The starting design is a 76-residue helical minibinder that rests its second and third helices against the bacterial NGG1p interacting factor NIF3.

Target: MFKIIVFVPEDAISRVKDALFQAGAGNIGDYSHCCWQVLGKGQFLPGEHSQPAIGSRGNICEVSEYRLETVCDGSCIKSALTAMLDAHPYETPAYEVLEIKSLEHF

Starting design: QKEELSLAEIKALMSELSASLEKFKKYDPTTGKSLAAAFKKYAAAIKKGSVSERTADAFIRKMARRVKRFKKEYLQ

The predicted pose of the binder on its target:
């Protein structure tokens, strides 16, 4: 079992969620479309050699974005990540995948 | 702004991208279907005005780069 964490612009959140769920993410027992999201502020400092799509070199950039979390079985993880990456507006979005355990694993 | 695509440019790119994605599906069905589904949703959102110009521009530029790589790889 995996947890997917992805940072998504406010106005792209529905499309990224749909892509994840259609690929099999977000299933917990008999519940589907399960996720958690929080709106927050990300920041970064584009380096002098970067080609930023957002912000400018040498200046701190802050953006409003969702941290979106959902679970995904190992049978669907590659398909879910691929669908999420294709639906995400950025070419290289910030995301992470964690392997998670539950009670029966202990 | 000068760096943003005009509405006419966006419409022309969307038409060209749509045609290219149909070809892409024939050469790489898994990737092509995923990209076409994402494109369809963004095209609808752009038409309705439910996404910002910045988000639409980022997505269209990403799709254009993916299609350019596809043409170079499969249609040259």
């Amino acid at each position: 079992m995996f947890k997917i964490i992805v940072f998504v612009p406010e106005d792209a959140i529905s499309r990224v969620k749909d892509a994840l769920f259609q690929a099999g993410a977000g299933n917990i027992g008999d519940y589907s479309h399960c996720c958690w999201q929080v709106l927050g502020k990300g920041q970064f400092l584009p380096g002098e050699h970067s080609q930023p799509a957002i912000g400018s070199r040498g200046n701190i950039c802050e953006v409003s974005e969702y941290r979106l979390e959902t679970v995904c079985d190992g049978s669907c993880i590659k398909s879910a990540l691929t669908a999420m990456l294709d639906a995400h507006p950025y070419e290289t979005p910030a995301y992470e995948v964690l392997e998670i355990k539950s009670l029966e694993h202990f | 702004q000068k760096e943003e695509l005009s509405l006419a440019e966006i419409k022309a790119l969307m038409s060209e991208l749509s045609a290219s994605l149909e070809k892409f599906k024939k050469y790489d069905p898994t990737t092509g279907k995923s990209l076409a589904a994402a494109f369809k949703k963004y095209a609808a959102a752009i038409k309705k005005g439910s996404v910002s110009e910045r988000t639409a521009d980022a997505f269209i530029r990403k799709m254009a780069r993916r299609v350019k790589r596809f043409k170079k790889e499969y249609l040259q």

Helix 2 lies across target R15, D18, D86 and A87, and the following loop hydrogen-bonds to target D11. Helix 3 covers target P89 and Y90 and offers basic side chains to target D86 and E91. All structures and binding changes here are computed, not measured. Each candidate mutates the reference, the best binder so far, and is compared with it.

## Candidate 1

Loop residue V51 grazes target D11 and R15. What does V51S do?

The candidate ranks lower and is dropped. Serine grazes the same residues, so the contacts leave the loss unexplained.

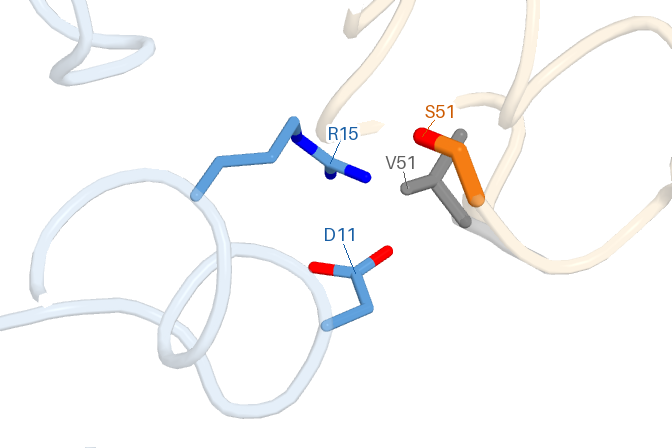
V51S beside target D11 and R15, with the old side chain gray, the new one orange and target residues blue. In every panel, a dashed line is a polar contact in that particular model; the text counts only contacts that most of the models share.

## Candidate 2

Loop residue S50 brushes target D11, while A58 in helix 3 rests on target Y90. How do S50E and A58M fare?

They give a better predicted binder, which becomes the reference. Both positions keep their partners. Methionine may cover the aromatic ring more fully, though neither mutation is tested alone.

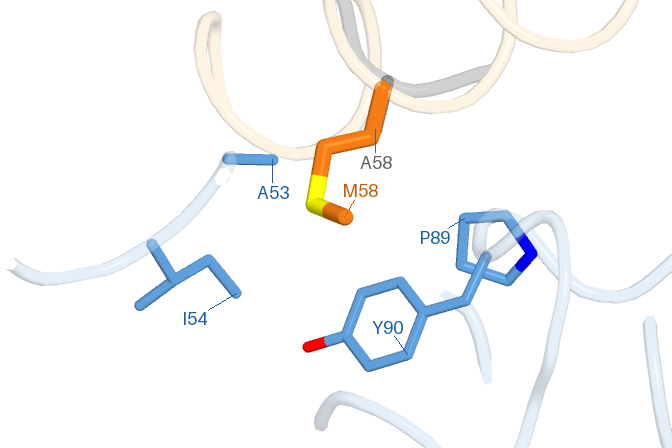
A58M with target A53, I54, P89 and Y90.

## Candidate 3

In helix 2, T31 has no lasting contact, while Y42 lies against target R15 and hydrogen-bonds to the backbone of target A87. What follows from T31S and Y42E?

The pair is predicted to stabilize the complex and is kept. E42 forms a salt bridge with target R15, and S31 skims target D86. Binder A38 settles onto target D86 and A87, and A45 replaces K41 against target R15. Charge pairing and a closer-seated helix may both contribute.

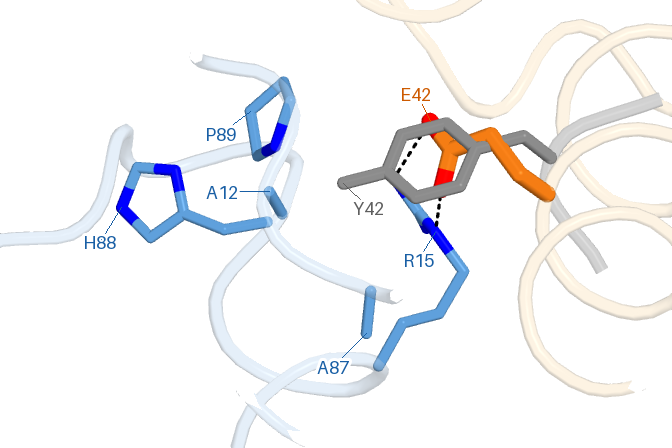
Y42E with target A12, R15, A87, H88 and P89.

## Candidate 4

M14 in helix 1 has no steady partner, E42 pairs with target R15, and R66 in helix 3 bridges target D86 and E91. What about M14L, E42Q and R66K?

This candidate ranks far lower, so the reference stands. Q42 hydrogen-bonds to target R15, while L14 and K66 hold no contact. Lost salt bridges are a plausible cause, but the blame cannot be divided.

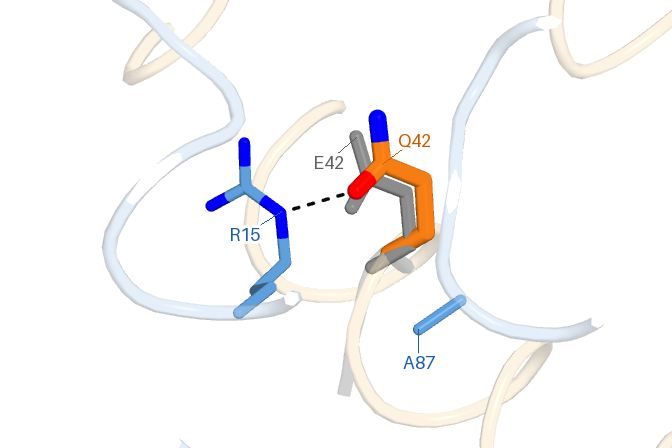
E42Q with target R15 and A87.

## Candidate 5

K2, in the N-terminal loop, lightly touches target Q51 and P52. Does K2Y matter?

It is expected to make a stronger binder and is carried forward. Y2 rests on target A53, and binder R54 now meets target I54. The ring probably offers this target loop a better packing surface than flexible lysine.

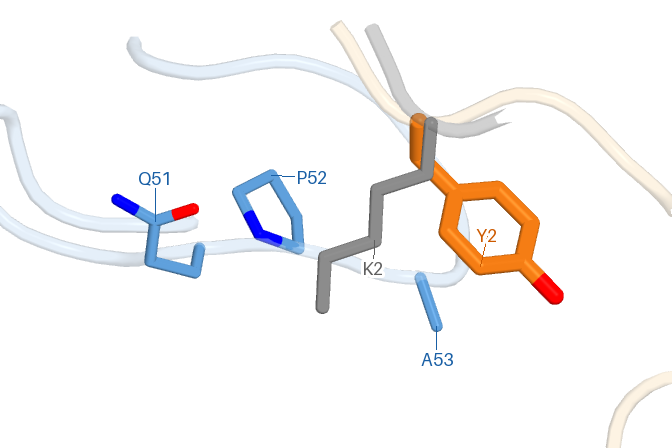
K2Y with target Q51, P52 and A53.

## Candidate 6

E42 pairs with target R15, and R65 in helix 3 with target E91. What happens with E42I and R65V?

The result is a much poorer predicted binder and is discarded. It cannot be placed reliably on the target, perhaps because two salt-bridging residues become hydrocarbons.

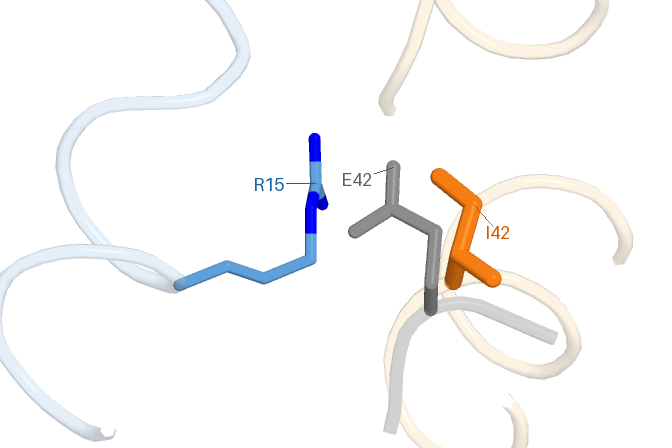
E42I with target R15.

## Candidate 7

Y2 sits on target A53, and S34 in helix 2 hydrogen-bonds to target D86. Where do Y2L and S34K rank?

They rank far below the reference, which stays. No dependable binding arrangement emerges. Losing the ring may matter, or lysine may be too long for serine's place despite the nearby acid.

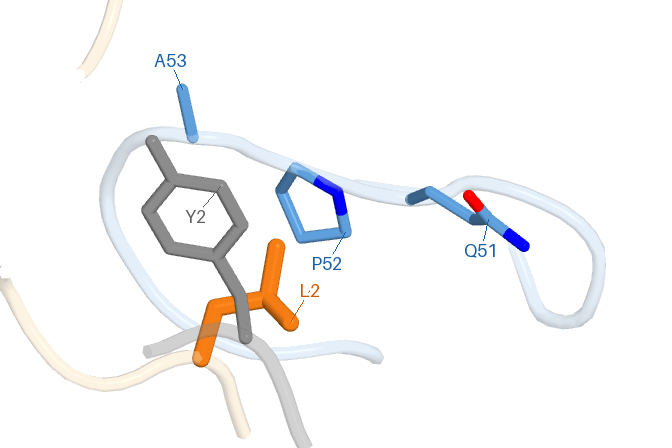
Y2L with target Q51, P52 and A53.

## Candidate 8

K48 in helix 2 makes no sustained contact. What does the charge reversal K48E do?

It is predicted to destabilize the complex greatly and is rejected. E48 also lacks a partner, and binder R54 gains a hydrogen bond to the backbone of target A53, so contacts do not explain the drop. Longer-range repulsion from this acidic site is one possibility.

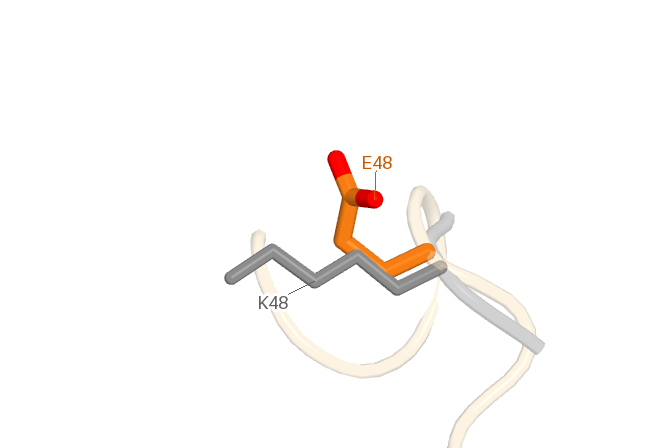
K48E, with no target residue near enough to draw.

## Candidate 9

K41 in helix 2 now hydrogen-bonds to target Q22, and F59 in helix 3 lies against target A87 and P89. How do K41V and F59Y compare?

A far weaker binder is expected, and neither is kept. Its placement is uncertain. The added hydroxyl may suit the nonpolar patch badly, or branched valine may unsettle the helix.

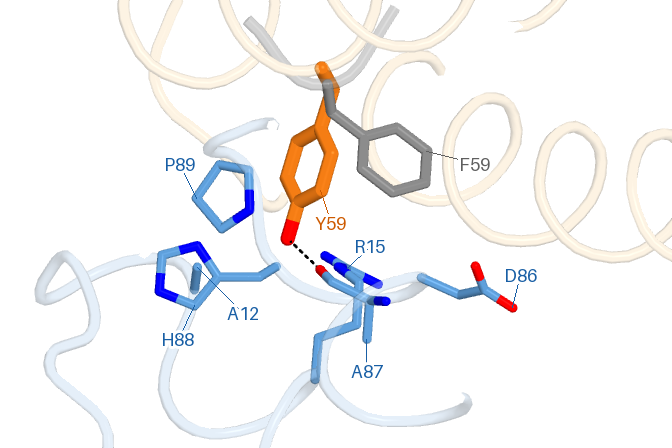
F59Y with target A12, R15, D86, A87, H88 and P89.

## Candidate 10

Y2 contacts target A53, while loop residue S52 hydrogen-bonds to target D11 through both backbone and side chain. What comes of Y2I and S52Y?

The candidate ranks much lower and is set aside. I2 shifts to target Q51, and binder M58 reaches target A53. Y52 leans on target D11 but retains only the backbone bond, so serine's well-placed hydroxyl may be part of what is missed.

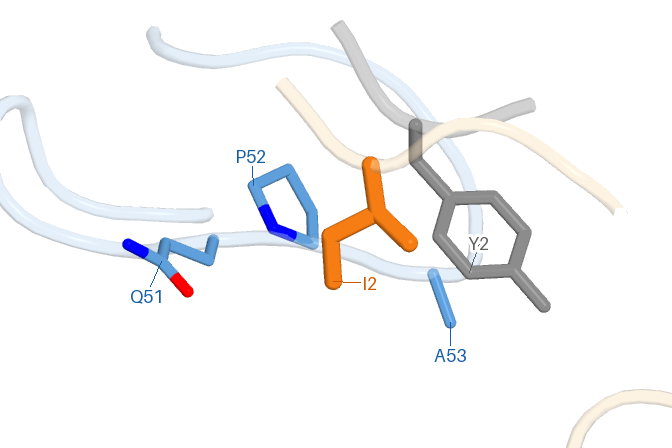
Y2I with target Q51, P52 and A53.

## Candidate 11

L35 in helix 2 meets target D86 through packing and a backbone hydrogen bond. V51 grazes target D11 and R15, and R66 bridges target D86 and E91. What do L35A, V51S and R66K do together?

They rank higher and form the new reference. A35 keeps the backbone bond, S51 remains peripheral, and K66 pairs with target D86 only. Binder K41 takes over from E42 in packing against target R15, and R54 bonds to the backbone of target A53. V51S ranks lower alone and R66K belongs to an earlier losing set, so either the smaller residue at 35 or the combination may account for the gain.

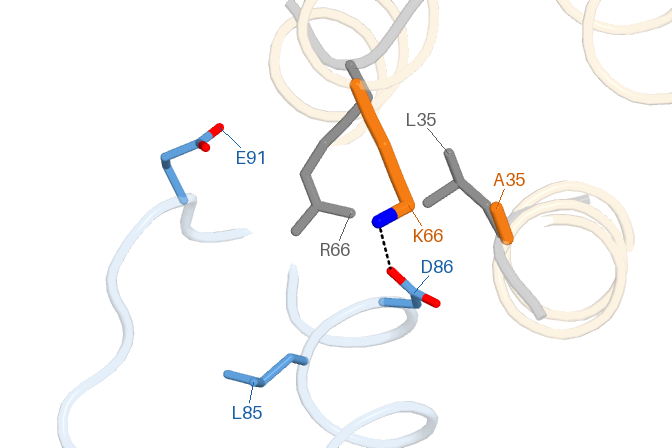
R66K and L35A with target L85, D86 and E91.

## Candidate 12

A37 in helix 2 has no regular partner. What is the effect of A37F?

The ranking is about the same, and the reference is unchanged. The ring covers target D18, A19 and Q22. Binder E42 and S51 gain contacts with target R15, and M58 with target P89. Possibly the cost of covering polar groups offsets the extra packing.

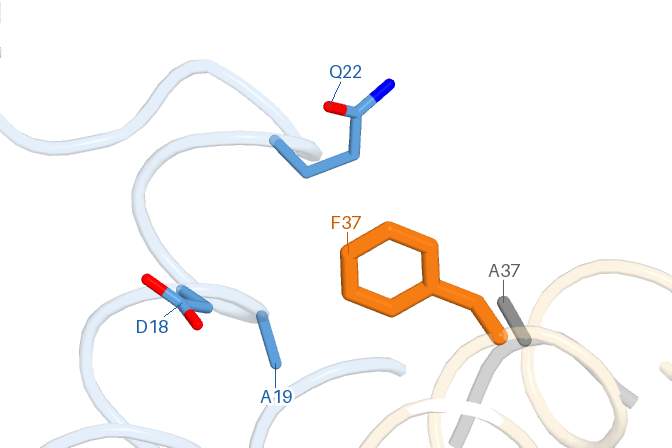
A37F with target D18, A19 and Q22.

## Candidate 13

In helix 3, T55 hydrogen-bonds to target D11 and nestles against it and target P89, while R69 pairs with target E91. How do T55H and R69Q fare?

This much poorer predicted binder is dropped. H55 touches target D11, A12 and P89 without the hydrogen bond, and Q69 loses contact. Either missing polar interaction could be responsible.

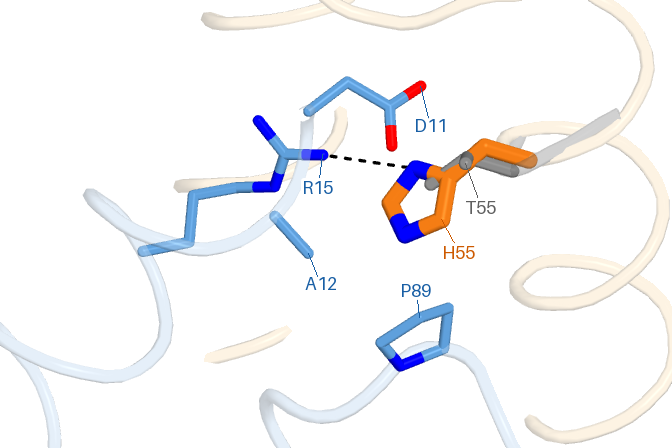
T55H with target D11, A12, R15 and P89.

## Candidate 14

Loop residue E4 and helical A37 lack steady contacts, while K41 lies against target R15. What about E4M, A37F and K41L?

Together they are predicted to stabilize the complex, and all are adopted. M4 stays unengaged, F37 meets target Q22, and L41 covers target R15 and D18. Binder S51 hydrogen-bonds to target R15, and M58 reaches target I54. Since A37F alone is neutral, its companions seem necessary; leucine may pack beside arginine without lysine's charge repulsion.

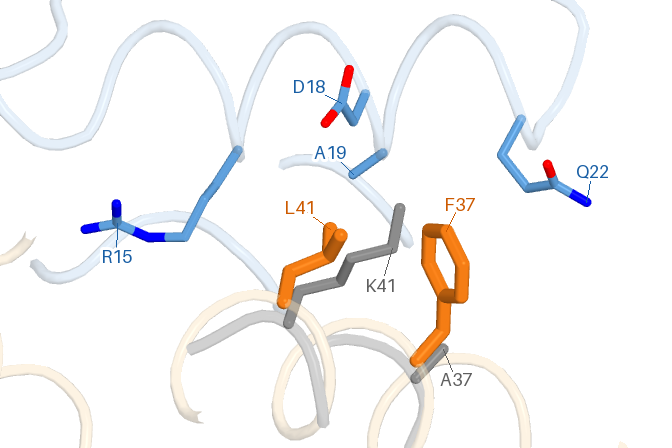
K41L and A37F with target R15, D18, A19 and Q22.

## Candidate 15

S51 hydrogen-bonds to target R15. K62 in helix 3 bonds to the backbone of target L85, D86 and H88 and lies along target E91. What do S51I and K62Q change?

The candidate is expected to be a much weaker binder and is not retained. I51 trades its hydrogen bond for packing, Q62 preserves lysine's contacts, and binder R65 packs against target E91. The lost bond may matter, as may lysine's charge, which suits the carbonyls at the end of a target helix.

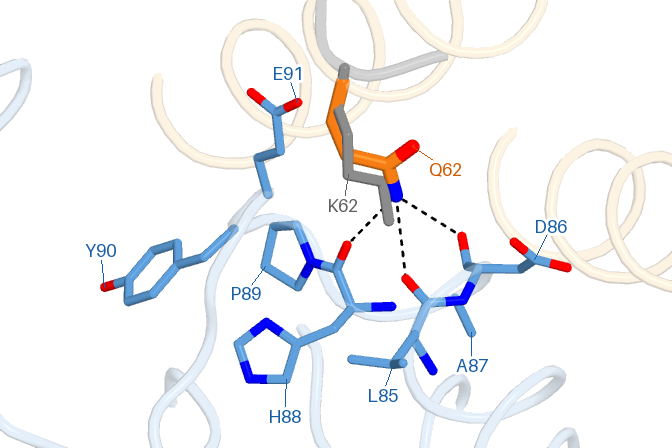
K62Q with target L85 through E91.

## Candidate 16

S31 only skims target D86. Does S31N alter the ranking?

It comes out roughly level, so serine stays. N31 brushes target T82 and D86, probably too lightly to matter.

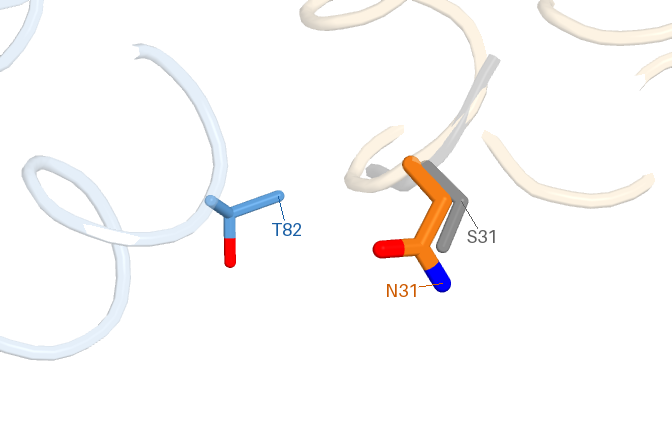
S31N with target T82.

## Candidate 17

L41 covers target R15 and D18, F59 rests on target A87 and P89, and K62 engages target E91 and the backbone of target L85, D86 and H88. What follows from L41W, F59D and K62V?

The candidate ranks far lower and is discarded. No trustworthy placement is found. Added bulk, an acid on a nonpolar patch and lost hydrogen bonds could each contribute.

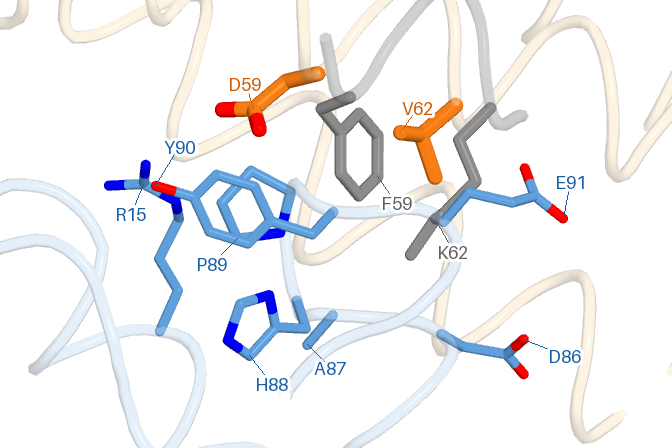
K62V and F59D laid onto the reference's pose, with target R15 and D86 through E91.

## The resulting design

Candidate 14 is the best overall and ranks far above the start. It carries K2Y, E4M, T31S, L35A, A37F, K41L, Y42E, S50E, V51S, A58M and R66K.

Final design: QYEMLSLAEIKALMSELSASLEKFKKYDPTSGKSAAFAFKLEAAAIKKGESSERTADMFIRKMARKVKRFKKEYLQ

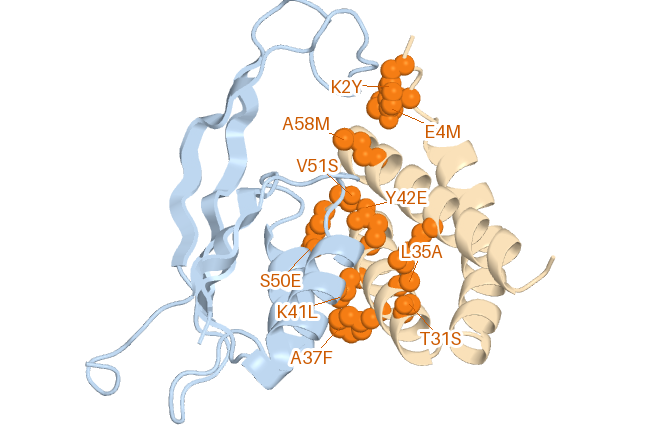
The final complex, with the target pale blue, the binder pale orange and side chains that differ from the start as orange spheres.

The predictions favor an acid at binder position 42 and leucine at 41 around target R15, with small hydroxyl side chains at 52 and 55 for target D11. Around target D86 and E91, they favor small residues at 34, 35 and 38 and basic ones at 62, 65 and 66. Packing comes from F59 on target A87 and P89, M58 on target A53, I54 and Y90, and Y2 on target A53. Most of these preferences are inferred from grouped mutations and modelled contacts.

The predictions argue against an acid at 48 and, less directly, against neutralizing 42 or 62, enlarging 34, 52 or 55, or making 59 more polar.